The target is a transcriptional regulator with an XRE-family HTH domain, from Nitrobacteraceae.

Target sequence: MRKAGDDIVKDTFGRKVRELRLSLSMSQADLADRTETRQAFISEIERGEANPTLDSILRIATALGVEVVELFDSRQ

Starting nanobody, numbered sequentially along the chain: QVQLQESGGGLVQAGGSLRLSCAASGSISSSAGMGWYRQAPGKQREFVAISNNRRSGYAGSVKGRFTISRDNAKNTVYLQMNSLEPEDTAVYYCNVVNRRKQYWGQGTQVTVSA

Modelled complex:
């Protein structure tokens, strides 16, 4: 059972990763390569189902060309 | 539109070093991801290294041997390649992700002889 705050943060992160990846015409496999992780993990992230490490989040921000804060900003 | 120009490739003996440069024309944000991929004959293009202003990432096969760096005043990313091995032979491509767009260079050949 997940807590409400945890669901919101993971969902926001997953949605932003997916939106940015798609805007760049990247596949999940492409993003996985750039972030030194598995495609399955990128899929889990995008569905809000992963618990990524801070290092994974930082690598994803770099790969997507954004600052980390943009990945957690729901106001756009 | 961003255009990328790689330089610095060449022929080198195993154990040697090369420094690749990639100059970007146009406006590049400080959060842009700039980096390198490579493609050997008959193989798929593979990730080598990526950087922004604060962080760098490397493929496992090049960690400790390659160093990526960036000069924001010149919109240029560099790849210092040390301890080169014949397996590093490939065309090296510059890649930039900037403001939701992805750009690729034309490539520079690196050949490492035994």
């Amino acid at each position: 059972m997940r807590k409400a705050g945890d669901d919101i943060v993971k969902d926001t992160f997953g949605r932003k990763v997916r939106e940015l990846r798609l805007s760049l015409s990247m596949s999940q496999a492409d993003l996985a390569d750039r972030t030194e992780t598995r495609q399955a993990f990128i899929s889990e992230i995008e569905r809000g189902e992963a618990n990524p490490t801070l290092d994974s989040i930082l690598r994803i921000a770099t790969a997507l060309g954004v600052e980390v804060v943009e990945l957690f900003d729901s106001r756009q | 539109q961003v255009q990328l120009q790689e330089s610095g490739g060449g022929l080198v003996q195993a154990g040697g070093s090369l420094r690749l440069s990639c100059a970007a024309s146009g406006s590049i944000s400080s959060s842009a991801g700039m980096g390198w991929y490579r493609q050997a004959p008959g193989k798929q293009r593979e990730f080598v290294a990526i950087s922004n202003n604060r962080r760098s990432g490397y493929a496992g096969s090049v960690k400790g041997r390659f160093t990526i760096s960036r000069d924001n005043a010149k919109n240029t990313v560099y790849l210092q390649m040390n301890s080169l091995e014949p397996e590093d032979t490939a065309v090296y491509y510059c890649n930039v992700v900037n403001r939701r767009k992805q750009y690729w260079g034309q490539g520079t050949q690196v050949t490492v002889s035994a």

All structures and binding changes here are computed predictions, not measurements.

Round 1. True or false: the Ile50Leu + Gln102Trp variant and the starting nanobody bind the target about equally?

Prediction: False; the variant is expected to bind worse, so the starting design remains the current lead. The substitutions sit in CDR2 and CDR3, respectively. Neither design can be placed reliably on the target, so there are no contacts to explain the drop.

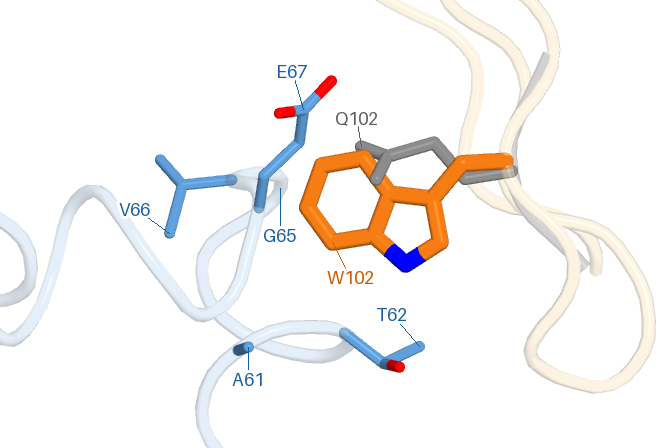
Gln102Trp near target Ala61, Thr62, Gly65, Val66 and Glu67, with the old binder laid onto the new pose, the old side chain gray, the new one orange and target residues blue. Here and below, any dashes link polar atoms that lie close in one sampled model; some don't hold up in repeat predictions, and the text doesn't count them.

Round 2. Could Gln102Lys, in CDR3, cost the binder some of its grip?

Prediction: Yes, the modelled grip loosens, and Gln102 stays. The pose is again uncertain both before and after, leaving the cause unknown.

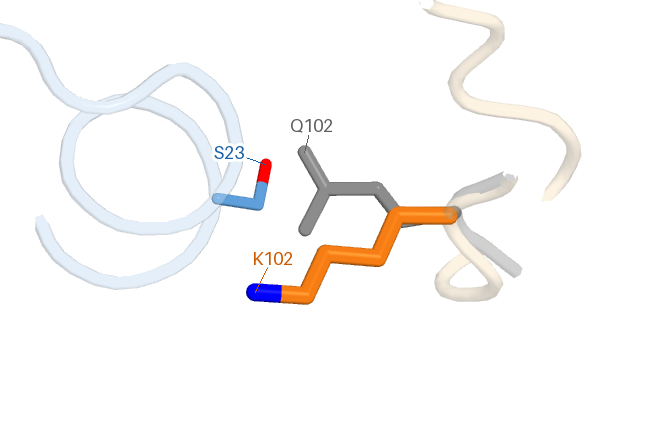
Gln102Lys near target Ser23, with the old binder laid onto the new pose.

Round 3. Does Gly57Ser, in CDR2, gain or lose affinity compared with the current lead?

Prediction: It gains predicted affinity and becomes the current lead. A credible pose now emerges, with Ser57 hydrogen bonding to the target's Arg59 and Arg34 backbone while resting against its Glu36. Serine adds a hydroxyl and is less flexible than glycine, and either could help settle the loop.

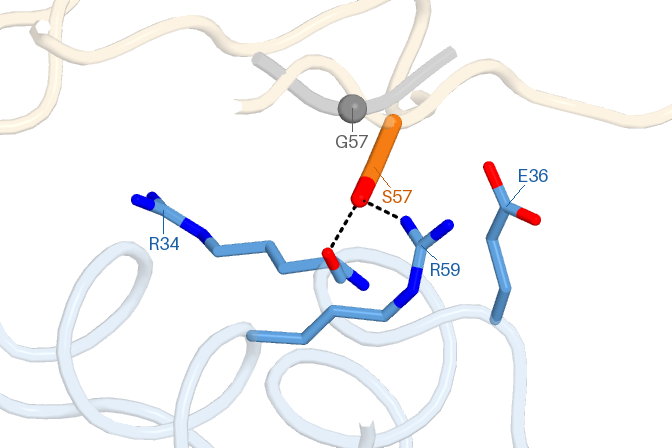
Gly57Ser with target Arg34, Glu36 and Arg59.

Round 4. True or false: the Arg55Met variant and the current lead bind about equally?

Prediction: False; the variant is predicted to bind far better and is carried forward. In CDR2, Arg55 forms a salt bridge with target Asp55 and touches target Leu58, but sits near the positive charge of target Arg59. Methionine lies against all three, suggesting that removing the repulsion is worth more than the salt bridge. Elsewhere, binder Ser31 picks up contacts with target Gly65 and Val66, and binder Ile50 with target Thr62.

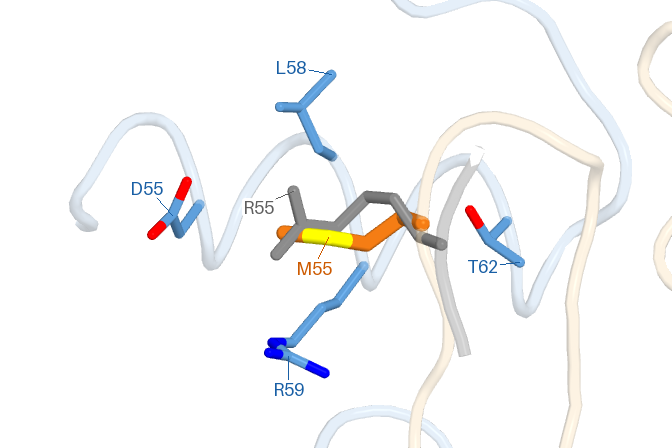
Arg55Met with target Asp55, Leu58, Arg59 and Thr62.

Round 5. Could Gly33Ser + Ile50Val weaken the binder's hold?

Prediction: No, the computed hold tightens, and both substitutions are kept. In CDR1, Gly33 only grazes target Thr62 and Gly65, whereas serine hydrogen bonds to the target's Arg34 and Thr62 backbone. Binder position 50 switches its packing from Thr62 to Arg34. Binder Tyr37 loses contact with target Asp30 and Arg34, and binder Val97 with target Leu64. The new hydrogen bonds may outweigh those losses, though neither substitution is tested alone.

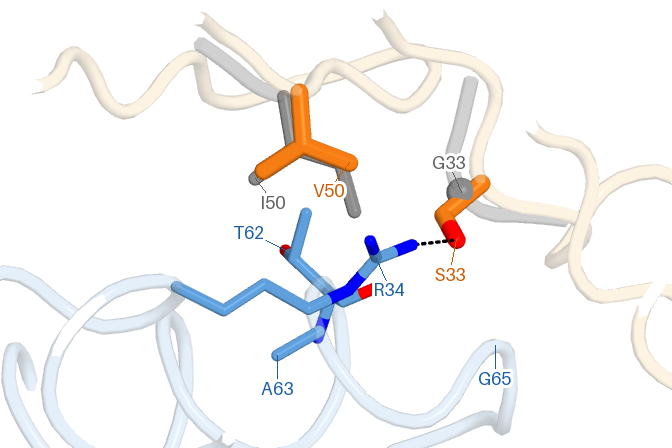
Gly33Ser + Ile50Val with target Arg34, Thr62, Ala63 and Gly65.

Round 6. Does Ser31Thr + Tyr58Lys raise or lower affinity?

Prediction: It lowers predicted affinity, and the pair is dropped. Like serine, Thr31 in CDR1 hydrogen bonds to the target's Gly65 backbone and touches its Val66 and Glu67. Position 58 in CDR2 keeps its backbone hydrogen bond to target Glu36. These unchanged contacts do not explain the loss.

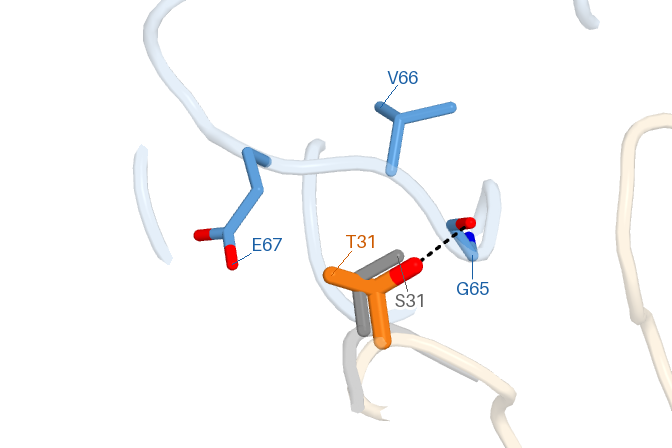
Ser31Thr with target Gly65, Val66 and Glu67.

Round 7. True or false: Ser31Arg leaves binding about where it is?

Prediction: False; modelled binding is worse, so Ser31 stays. Arginine forms a salt bridge with target Glu67 but gives up the hydrogen bond to target Gly65 and the packing against target Val66. A close fit to this loop seems to matter more than a charge pair.

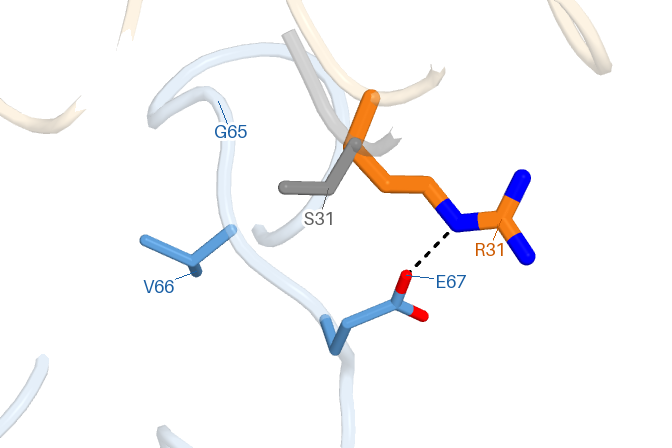
Ser31Arg with target Gly65, Val66 and Glu67.

Round 8. Could Met55His + Arg100Tyr cost the binder some grip?

Prediction: Yes, the predicted grip loosens sharply, and neither is kept. In the current lead, Met55 rests on target Leu58 and Arg59, while Arg100 in CDR3 touches target Leu20 and pairs with target Glu70, despite the like charge of target Lys16 nearby. The variant has no dependable pose. A more polar ring at 55, the lost charge at 100, or both could be responsible.

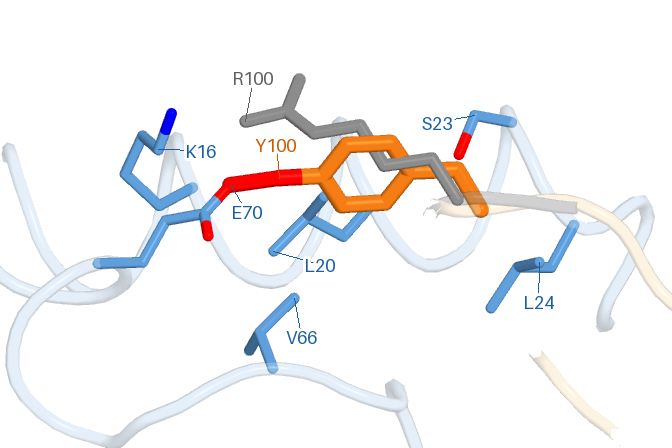
Arg100Tyr with target Lys16, Leu20, Ser23, Leu24, Val66 and Glu70.

Round 9. Does Val50Gly + Ser57Asn gain or lose affinity?

Prediction: It loses a great deal of computed affinity, and the current lead stands. Glycine has no side chain to replace valine's packing against target Arg34. Asn57 bonds to the Arg34 backbone and touches target Arg59, but lacks serine's hydrogen bond to Arg59 and contact with target Glu36. Binder Ser56 also loses its backbone bond to Arg59, so the pair appears to unsettle this stretch of CDR2.

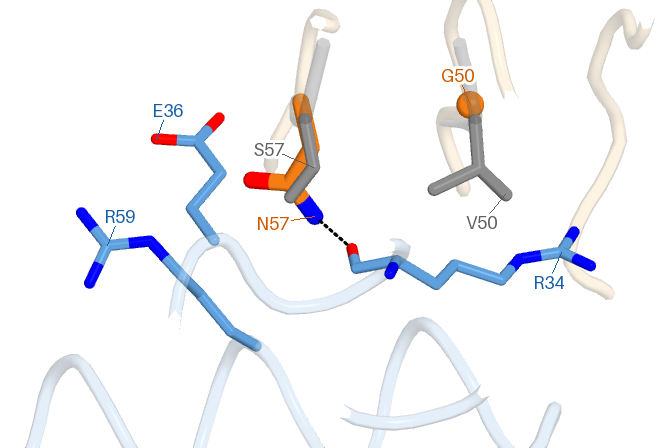
Val50Gly + Ser57Asn with target Arg34, Glu36 and Arg59.

Round 10. True or false: the Ser56Phe variant binds about as well as the current lead?

Prediction: False; it is expected to bind worse and is set aside. Position 56 bonds to target Arg59 through its backbone either way, and the ring adds no contact. Target Arg34 now leans on binder Tyr37 instead of Val50, hinting that the extra bulk disturbs the fit indirectly.

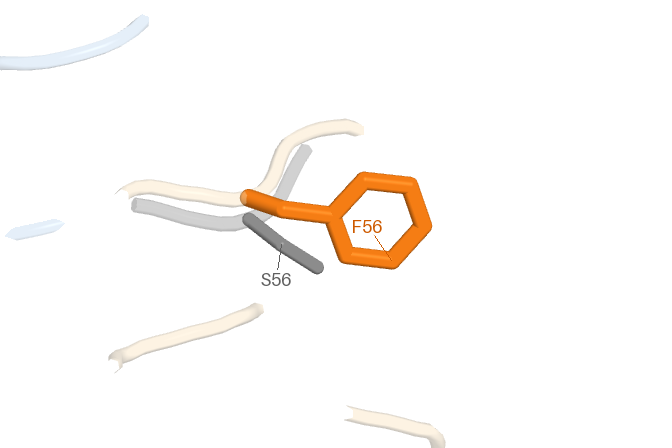
Ser56Phe, with no target residue near enough to draw.

Round 11. Could Met55Glu + Ser56Asp loosen the binder's grip?

Prediction: Yes, the modelled grip is far weaker, and both are discarded. Glu55 trades methionine's packing for a salt bridge with target Arg59, while Asp56 loses the backbone bond to that arginine and only brushes target Glu36. The pose shifts: binder Arg54 and Arg100 reach target Leu58 and Val66, respectively, but binder Ser31 lets go of the target's Gly65 to Glu67 loop. Charge pairing apparently cannot make up for the lost fit.

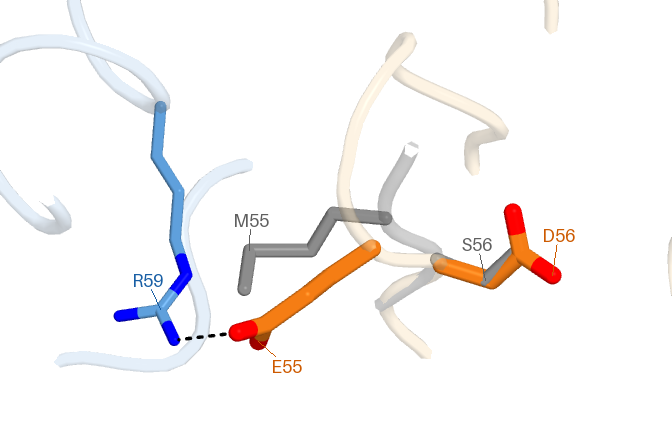
Met55Glu + Ser56Asp near target Arg59, with the old binder laid onto the new pose.

Round 12. Does affinity rise or fall with Ser33Lys?

Prediction: Expected affinity falls steeply, so Ser33 stays. Serine bonds to the target's Arg34 and Thr62 backbone, whereas the lysine variant cannot be placed with confidence. Lysine is probably too long for this spot, and would bring a positive charge toward Arg34.

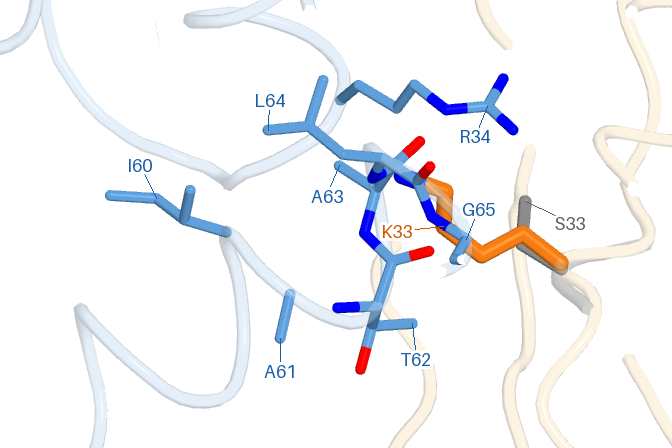
Ser33Lys laid onto the earlier design's pose, with target Arg34 and Ile60 through Gly65.

Round 13. True or false: Ser56Ala + Asn98Gln and the current lead bind about equally?

Prediction: False; the variant is predicted to bind better and becomes the current lead. Ala56 keeps the backbone bond to target Arg59, which needs no hydroxyl. In CDR3, Asn98 has no consistent contact, while Gln98 just reaches target Gly65, and neighboring binder Val97 regains its packing against target Leu64. That nonpolar contact may help, but the gain cannot be assigned to either substitution.

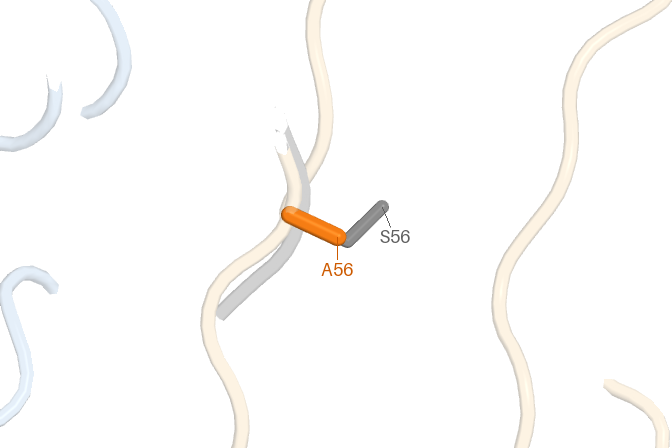
Ser56Ala, with no target residue close enough to show.

Round 14. Could Ser33Asn + Ala56Leu cost the binder some of its hold?

Prediction: Yes, the computed hold weakens greatly, and the pair is dropped. No reliable pose remains to show what becomes of Ser33's bonds to target Arg34 and Thr62, or Ala56's bond to target Arg59. Both side chains grow, so crowding at either position is plausible.

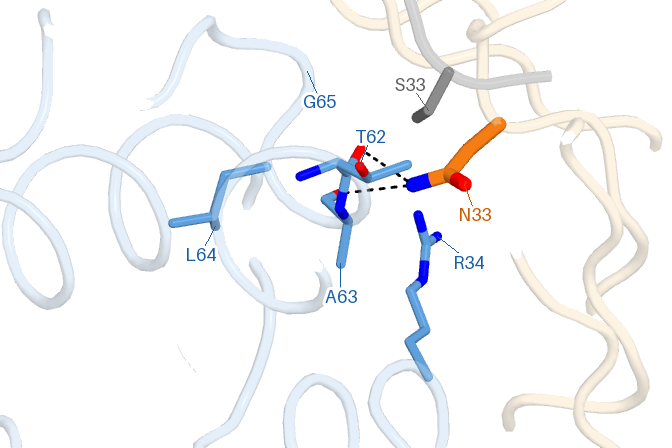
Ser33Asn with target Arg34, Thr62, Ala63, Leu64 and Gly65.

Round 15. Does Met55Trp gain or lose affinity against the current lead?

Prediction: It loses predicted affinity, and Met55 stays. Tryptophan still touches target Arg59 but exchanges target Leu58 for Asp55, while binder Ser57 gains a bond to the target's Arg34 backbone. A flexible methionine probably fits against the nonpolar leucine better than a broad, rigid ring does.

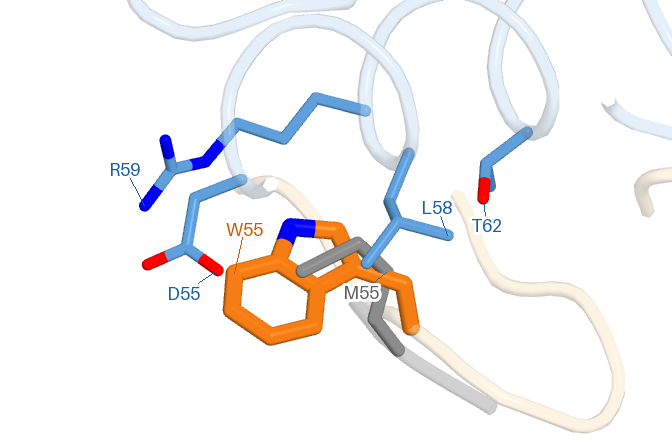
Met55Trp with target Asp55, Leu58, Arg59 and Thr62.

Round 16. True or false: the Lys101Arg variant and the current lead bind about equally?

Prediction: True, modelled binding is about equal, and Lys101 is retained. Both side chains are long and positive, and from this CDR3 position each only skims target Leu24.

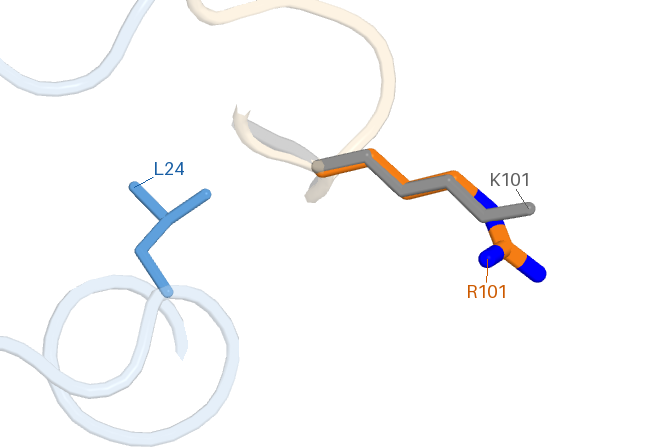
Lys101Arg with target Leu24.

The best design overall comes from round 13 and carries Gly33Ser + Ile50Val + Arg55Met + Ser56Ala + Gly57Ser + Asn98Gln. It has a confidently modelled interface and is predicted to bind far better than the start.

Final sequence: QVQLQESGGGLVQAGGSLRLSCAASGSISSSASMGWYRQAPGKQREFVAVSNNRMASYAGSVKGRFTISRDNAKNTVYLQMNSLEPEDTAVYYCNVVQRRKQYWGQGTQVTVSA

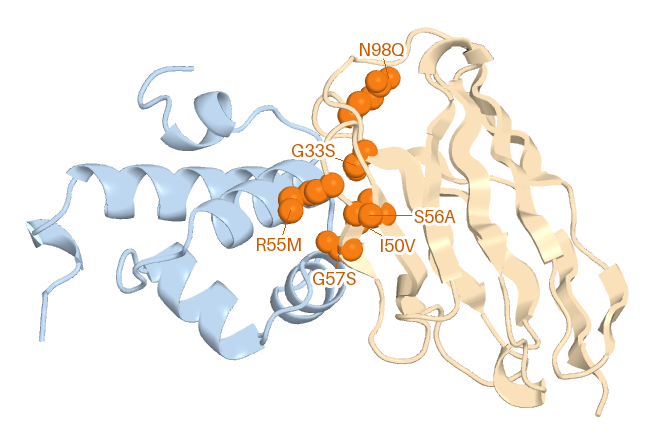
The whole final complex, with the target pale blue, the binder pale orange and side chains that differ from the start as orange spheres.

So what does this target want? The predictions favor a CDR2 fitted closely to the target's Arg34, Glu36, Leu58 and Arg59. The clearest evidence, from single substitutions, is for flexible, uncharged methionine at binder position 55 and small, hydrogen-bonding serine at 57. Valine at 50 and alanine at 56 also suit the models, though each arrives as half of a pair. In CDR1, they favor serines at 31 and 33, which reach the target backbone at Gly65 and Thr62.

Around this core, the final model has binder Tyr37, Phe47 and Asn95 meeting target Arg34, and binder Val97 against target Leu24 and Leu64. Binder Arg54, Lys63 and Arg100 form salt bridges with target Glu67, Glu36 and Glu19, respectively, though none of these supporting contacts is tested alone.

The predictions argue against charges or rings at 55, bulky side chains at 31, 33 and 56, and new salt bridges that come at the expense of close packing and backbone hydrogen bonds.